A phenylalanine on one of the target's helices lay at the heart of this binding site, with hydrophobic neighbours around it, charged residues at the rim and a short strand alongside. The target was a plasmid stabilization system protein from the Parcubacteria group, and the binder was a helical miniprotein of 93 residues.

Target sequence: MWNVEVRGKARKVFQKIPVKNALAVFDAIEELGDNPFSGDIEKLEGETSAWRRRTGAYRIFYEIYIQTHSVYVYKIERRGSHTY

Starting binder sequence: MNVSEADKKEIEKLKKEFEKDKAEFTKRANEIKNAKKVTKKLKKKAEKAYLKVWKVAKKYINKLVDSGLEKEAAMVLKILFKIFFTYSYVMRQ

Predicted structure:
Amino acid sequence: MWNVEVRGKARKVFQKIPVKNALAVFDAIEELGDNPFSGDIEKLEGETSAWRRRTGAYRIFYEIYIQTHSVYVYKIERRGSHTY
Amino acid sequence: MNVSEADKKEIEKLKKEFEKDKAEFTKRANEIKNAKKVTKKLKKKAEKAYLKVWKVAKKYINKLVDSGLEKEAAMVLKILFKIFFTYSYVMRQ
């Protein structure tokens, strides 16, 4: 099982969104602990360890560190036309 | 909010299950925090307890939301989030 850490700024998103949405995002983060390479994911270009996972209306940005068997979630944002 | 008697009984059942599983997880996490040497056996016990509390917490939160008790669901979600970070911390030991 991978060790998953969530950055403080990403943690604050859970306090700002509806509970059902927060639970769905949290469920997706927990699934990263099971397999960070599964699901609707994309490796970010120009990055050696950074990935993006889509879950419902949200995107979860995380880094995979194989040496420490760790996943580090650093950003969570809502999908939409205003994602610049 | 108008919560039916059937919903109140199911919510109380889930609350009791959640409190029991949370207590078991807390015990296993504290054993790791207080251990002089963290063994694979200690980590396995914490992992098993964590997965149990996670499973019951999802049911409890969903039932609270479906019953119109979103403030209560948000409180349980905060507790689950704390359990997650405690788990992440002790599994690094």

All structures and changes in binding described here were computed, and none was checked by experiment.

At the start, the binder surrounded that phenylalanine, target Phe26, with Trp54 from its second helix and Leu77, Leu80, Phe81 and Phe84 from its third. Binder Ser88 hydrogen-bonded to the target's strand, while binder Lys58, Asp66 and Arg92 formed salt bridges with target Asp27, Lys20 and Glu5, respectively. Every swap was made in the binder, on the current lead, meaning the best design up to that point.

In the first trial, the Phe81→Leu and Phe85→Met variant was predicted to bind the target better. On the third helix, Leu81 kept the old ring's contacts with target Phe14 and Phe26, while Met85 stayed against target Arg11 but let go of Val6. Binder Tyr50 also gained a hydrogen bond to target Glu30. Slimmer side chains may have let the helix settle more comfortably, though neither swap was tested alone. This variant became the current lead.

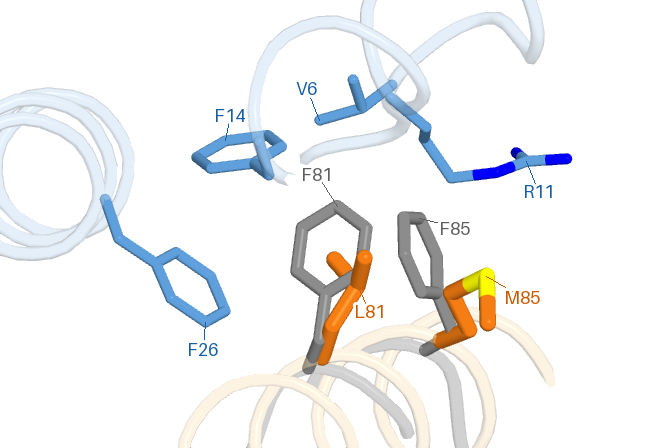
Phe81→Leu and Phe85→Met near target Val6, Arg11, Phe14 and Phe26, with old side chains in gray, new ones in orange and target residues in blue. Only one of the repeated predictions is pictured each time, with dashes for its possible hydrogen bonds; the text counts only contacts that most of the models share.

The Glu70→Trp, Ala73→Glu and Leu77→Phe variant was expected to bind far less tightly than the current lead. Glu70 had hydrogen-bonded to the backbone of target Val19, Ala73 had rested against that valine, and Leu77 had grazed the hydrophobic patch nearby. The variant could not be placed reliably, but added bulk and a charge facing a nonpolar surface were plausible problems.

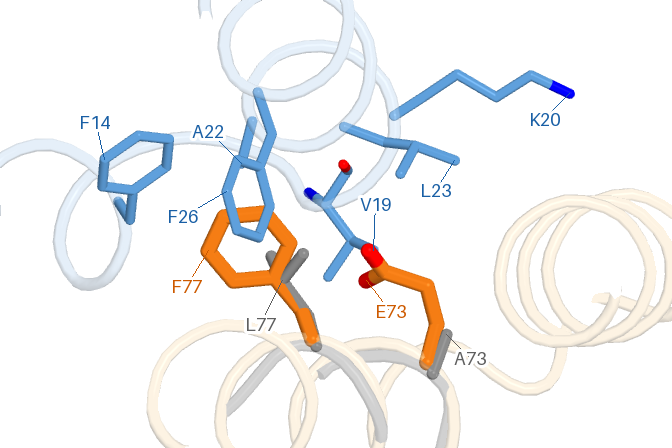
Leu77→Phe and Ala73→Glu, laid onto the earlier design's pose, near target Phe14, Val19, Leu23 and Phe26.

With Ala73→Trp, Leu80→Ser and Ser88→Ile, predicted binding was far worse. Ala73 had met target Val19, Leu80 had leaned on target Phe26, and Ser88 had hydrogen-bonded to target Asn3 and the Val4 backbone. No trustworthy complex emerged, although chemistry suggested a cost: isoleucine has no hydroxyl for those bonds, and serine offers a ring little nonpolar surface.

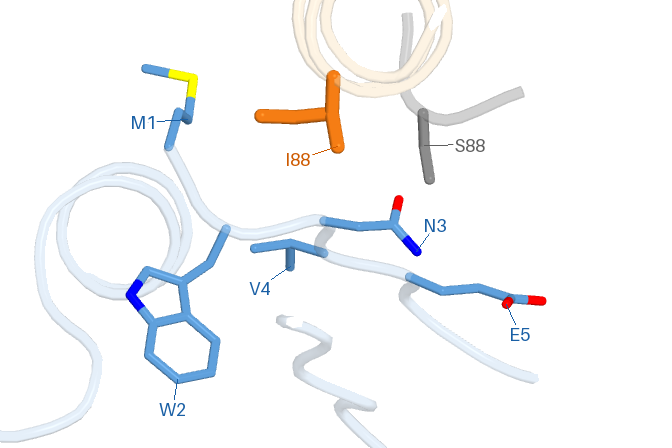
Ser88→Ile beside target Asn3, Val4 and their neighbours.

The Glu70→Met, Leu81→Gly and Phe84→Val variant bound far worse in the calculations. Leu81 had covered target Phe14 and Phe26, and Phe84 had reached target Val4, Val6 and Phe26. Trimming both probably hollowed out the interface, while methionine could not replace Glu70's bond to the target backbone. The new arrangement remained uncertain.

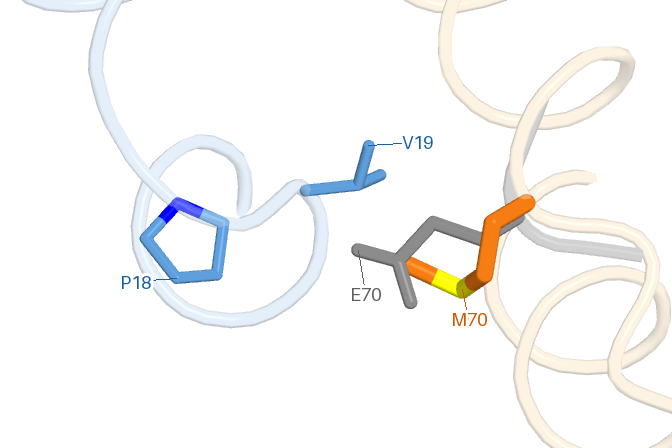
Glu70→Met, laid onto the earlier design's pose, beside target Pro18 and Val19.

The next trial, Ala73→Ser, Leu80→Asp and Ser88→Asn, was expected to give much weaker binding than the current lead. With no dependable model of the complex, only the old contacts offered clues. Aspartate would have put a charge where Leu80 met target Phe26, and asparagine, although polar, may have been too long to reproduce serine's bonds to the target strand.

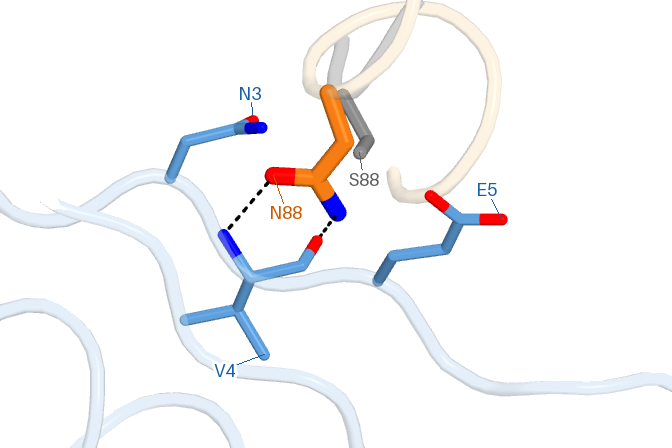
Ser88→Asn beside target Asn3, Val4 and Glu5.

When Tyr50→Gln, Val65→Ile and Glu70→Leu were made, modelled binding fell sharply. Tyr50 had hydrogen-bonded to target Glu30, Val65 had touched target Val19 and Lys20, and Glu70 had bonded to the backbone of that same valine. The variant's position on the target was unresolved, and the old contacts did not single out a cause.

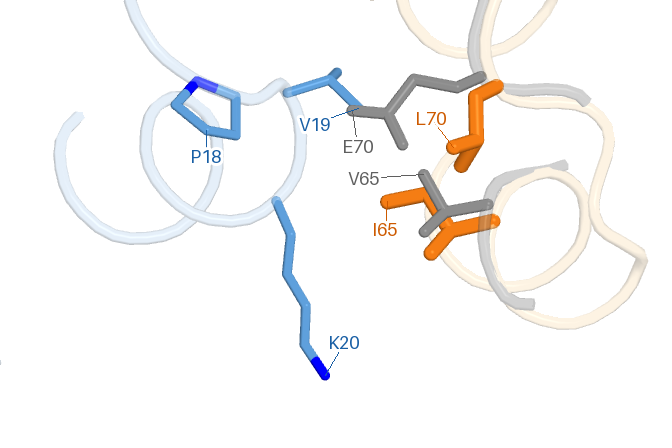
Val65→Ile and Glu70→Leu near target Pro18, Val19 and Lys20.

The Ile61→Phe, Ser88→Asp and Arg92→Ser variant was predicted to bind far worse. Ile61 had sat against target Leu23, Ser88 had held the target strand, and Arg92 had paired with target Glu5. No reliable placement was found, but adding an acid near that glutamate while removing its positive partner may have caused repulsion.

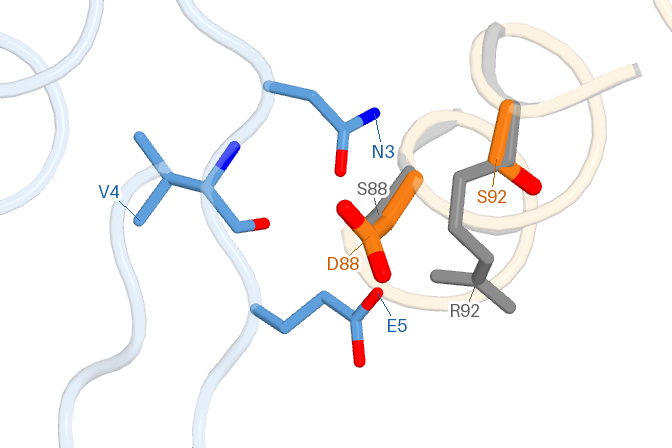
Ser88→Asp and Arg92→Ser, laid onto the earlier design's pose, beside target Asn3, Val4 and Glu5.

The Trp54→Lys, Lys78→Asp and Arg92→Thr variant was expected to bind far more tightly than the current lead. Lys54 exchanged tryptophan's broad packing for a salt bridge with target Glu30. Where Lys78 had lacked a steady partner, Asp78 formed a salt bridge with target Arg11 and a hydrogen bond to target Gln15. Thr92 gave up target Glu5 and lay against Trp2 and Asn3.

Binder Leu77 also settled onto target Phe14 and Ala22, while the salt bridge to target Lys20 disappeared. Reversing a positive charge near the target's arginine was an attractive explanation, but no swap was isolated. All three were carried forward in the current lead.

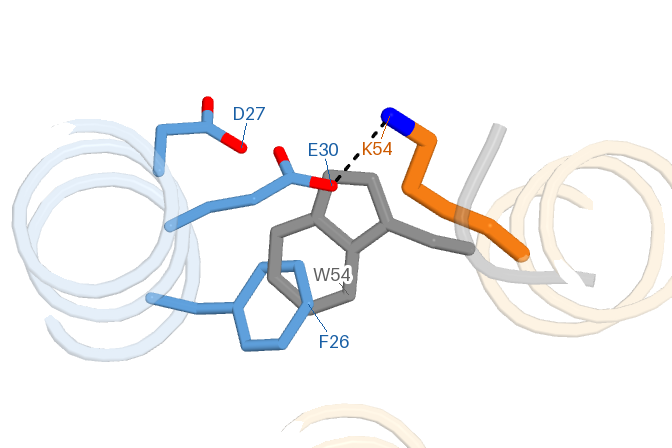
Trp54→Lys beside target Phe26, Asp27 and Glu30.

With Lys54→His and Phe84→Ser, the binder was predicted to bind about equally well. His54 replaced the salt bridge to target Glu30 with a hydrogen bond and touched Phe26. Phe84 had by now spanned target Met1, Val4, Phe26, Ile29 and Glu30, whereas serine reached only Phe26. The contacts did not explain why this cost so little. The current lead stayed.

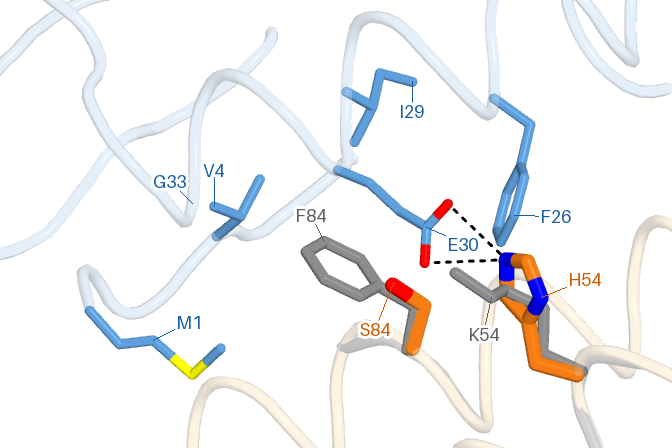
Phe84→Ser and Lys54→His near target Val4, Phe26, Ile29 and Glu30.

The Lys54→Trp, Glu70→Val and Tyr89→Val variant bound about as well in the model and was not kept. Tryptophan lay against target Phe26 and hydrogen-bonded to Glu30, while the valines only brushed target Val19 and Asn3, where the old residues had made firmer contact. Apparently neither Lys54's salt bridge nor Glu70's hydrogen bond was indispensable.

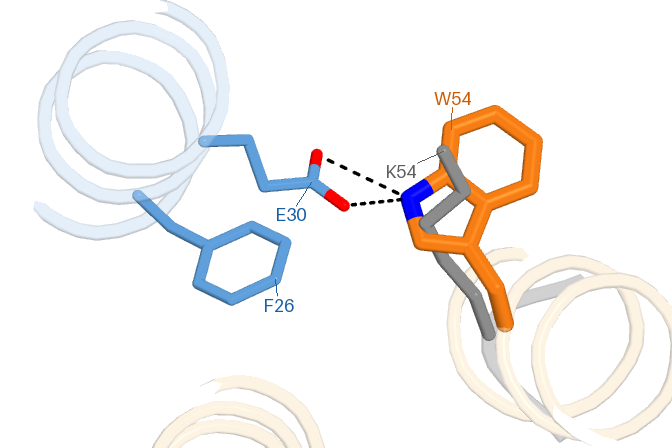
Lys54→Trp beside target Phe26 and Glu30.

The Lys54→Ile, Leu80→Val and Leu81→Phe variant was expected to bind less tightly than the current lead. Ile54 lost the salt bridge to target Glu30 and, unlike histidine or tryptophan, could offer no hydrogen bond instead. Val80 and Phe81 kept their predecessors' partners, including target Phe26, so any cost there presumably lay in the quality of the fit.

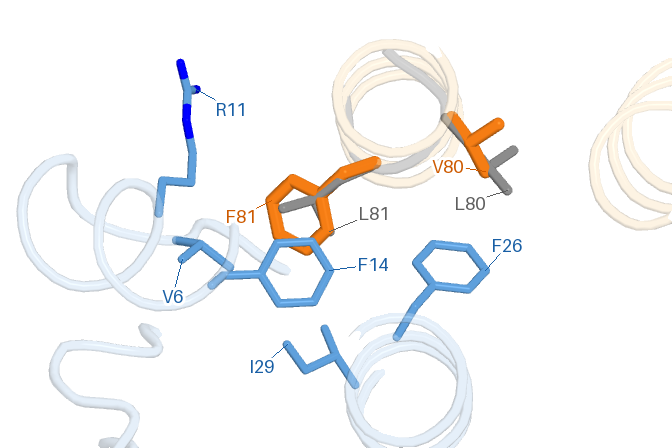
Leu81→Phe and Leu80→Val near target Val6, Phe14, Phe26 and Ile29.

Making Glu70→Met, Leu77→Tyr and Leu80→Ser weakened predicted binding. Met70 lost the bond to the backbone of target Val19. Tyr77 touched that valine but left target Phe14 and Phe26, and Ser80 still met Phe26 with a much smaller, polar side chain. Poorer coverage of the target's aromatic rings may have been responsible.

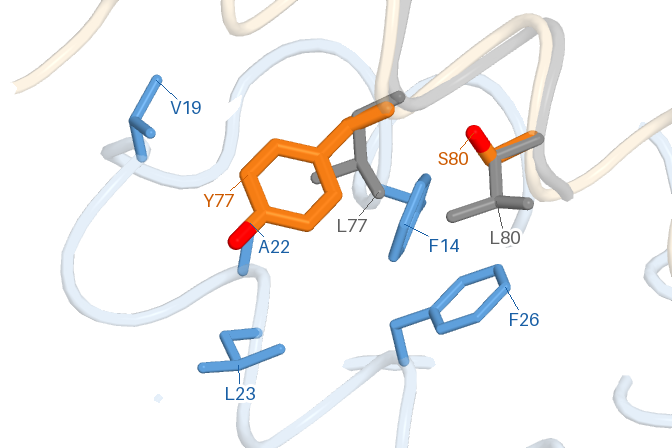
Leu77→Tyr and Leu80→Ser near target Phe14, Val19, Ala22, Leu23 and Phe26.

The Val65→Gly, Lys82→Ser and Met85→Glu variant was computed to bind about as well, and the current lead stayed. Ser82 turned a like-charge encounter with target Arg11 into a hydrogen bond. Glu85 formed a salt bridge with that arginine and bonded to the backbone of target Val6, which methionine had simply rested against. Gly65, however, lost target Val19, and glycine tends to destabilize helices, so gains and losses may have cancelled.

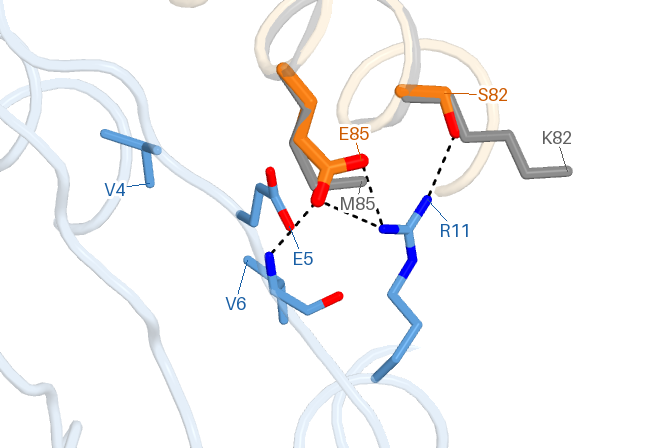
Met85→Glu and Lys82→Ser near target Glu5, Val6 and Arg11.

The Leu77→Ala, Phe84→His and Tyr89→Phe variant was expected to roughly match the current lead and was not adopted. Ala77 retained only target Phe14, His84 preserved most of the old ring's contacts, and Phe89 stayed on target Asn3. Binder Lys54 now reached target Phe26, perhaps offsetting some lost packing. Position 77 seemed to tolerate shrinking better than growing.

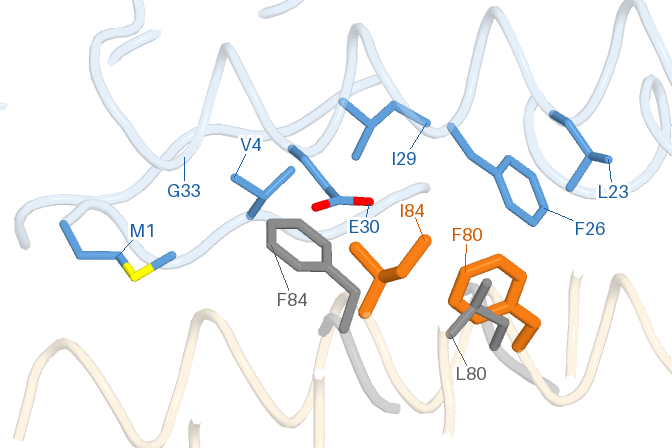
Phe84→Ile and Leu80→Phe near target Val4, Leu23, Phe26 and Ile29.

That trial came directly after one combining Ile61→Thr, Leu80→Phe and Phe84→Ile, with which predicted binding was worse than for the current lead. Thr61 only skimmed target Leu23, where isoleucine had packed. Phe80 reached target Leu23 as well as Phe26, Ile84 kept only Phe26, and binder Glu70 lost its hold on target Val19. A larger residue at position 80 may have shifted the helix.

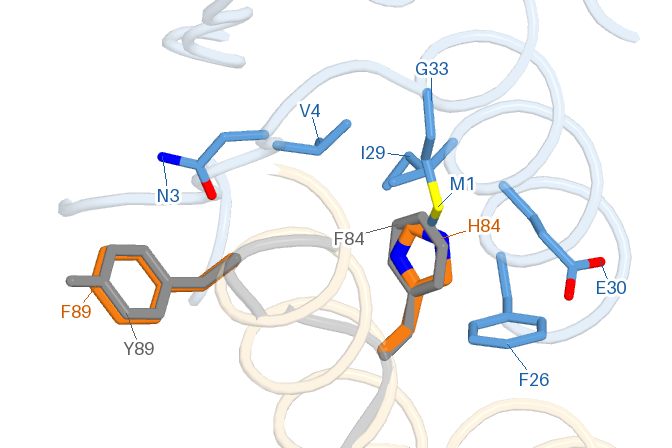
Phe84→His and Tyr89→Phe near target Asn3, Val4, Phe26, Ile29 and Glu30.

The variant with binder swaps Met1→Asn, Ala23→Lys and Thr92→Ile was predicted to bind about as well and was not kept. The first two positions, at the binder's tip and in its first helix, had no lasting target contact before or after. Ile92 kept target Trp2 and Asn3 and added the target's Met1, suggesting that extra packing at this edge mattered little.

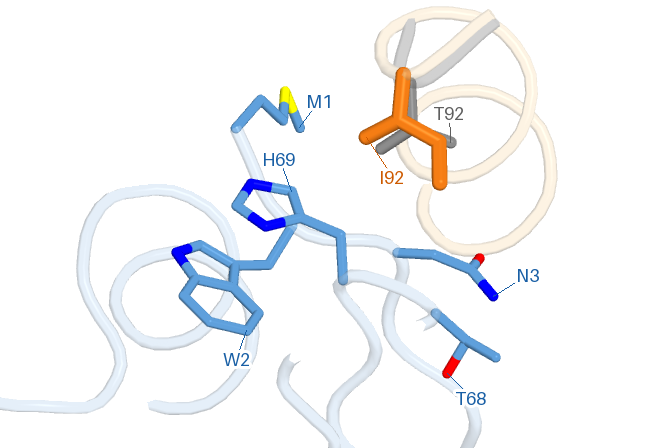
Thr92→Ile near target Met1, Trp2 and Asn3.

The Phe84→Leu and Met85→Leu variant was expected to bind about as tightly as the current lead, which remained in place. Leu84 held target Phe26, Ile29 and Glu30 but released Met1 and Val4, while Leu85 met target Val4 and Val6 in place of Glu5 and Val6. Binder Ser88 lost its hydrogen bond to target Asn3 but kept the one to the Val4 backbone. Hydrophobic coverage seemed largely to have been redistributed.

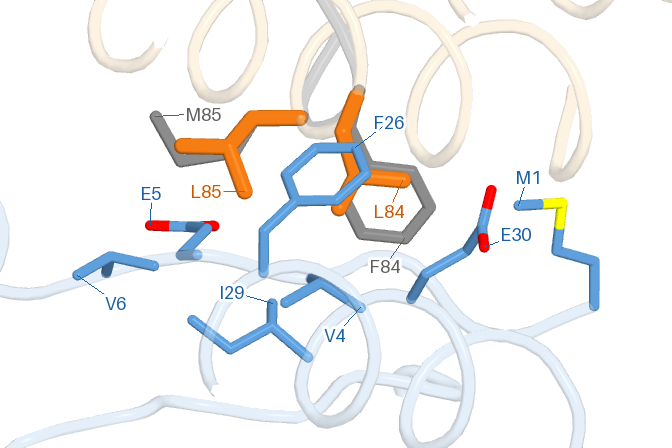
Phe84→Leu and Met85→Leu near target Val4, Val6, Phe26 and Ile29.

With Leu77→Trp, Asp78→Glu and Ser88→Phe, modelled binding was far worse. Trp77 touched the same residues as leucine, but binder Glu70 and Ala73 came away from target Val19. Glu78 kept the salt bridge to target Arg11 and lost Gln15. Phe88 traded serine's hydrogen bonds for packing against target Met1, Val4, Glu30 and Gly33. The large rings may have propped the helix away from its polar partners.

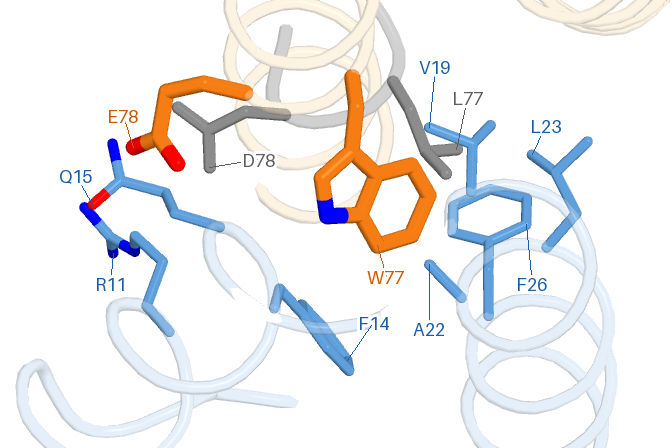
Leu77→Trp and Asp78→Glu near target Arg11, Phe14, Gln15 and Phe26.

The best design overall came from the eighth trial. It carried Trp54→Lys, Lys78→Asp, Phe81→Leu, Phe85→Met and Arg92→Thr, had a confidently modelled interface, and was predicted to bind far better than the start.

Final binder sequence: MNVSEADKKEIEKLKKEFEKDKAEFTKRANEIKNAKKVTKKLKKKAEKAYLKVKKVAKKYINKLVDSGLEKEAAMVLDILLKIFMTYSYVMTQ

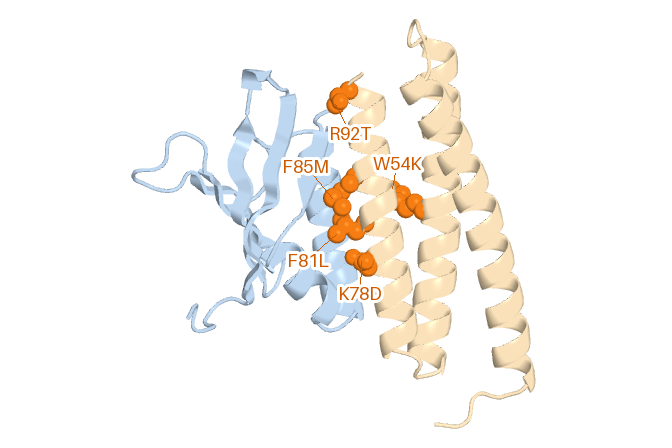
The whole final complex, with the target in pale blue, the binder in pale orange and side chains that differ from the start as orange spheres.

Because swaps always came in groups, the preferences at single positions remained inferences. The predictions favored medium-sized hydrophobic side chains over target Phe14 and Phe26, supplied by binder Leu77, Leu80 and Leu81, with Ile61 on target Leu23 and a small Ala73 against target Val19. Around that core they favored well-matched polar groups: Ser88 bonding to the target strand, Asp78 engaging target Arg11 and Gln15, and a residue at position 54 able to form a salt bridge or hydrogen bond with target Glu30. Binder positions 84, 85, 89 and 92 were more permissive. The changes to avoid, each seen only in variants with weaker predicted binding, were an aromatic ring at position 77, glycine or a return to phenylalanine at 81, and any tested replacement of Ile61, Ala73, Leu80 or Ser88.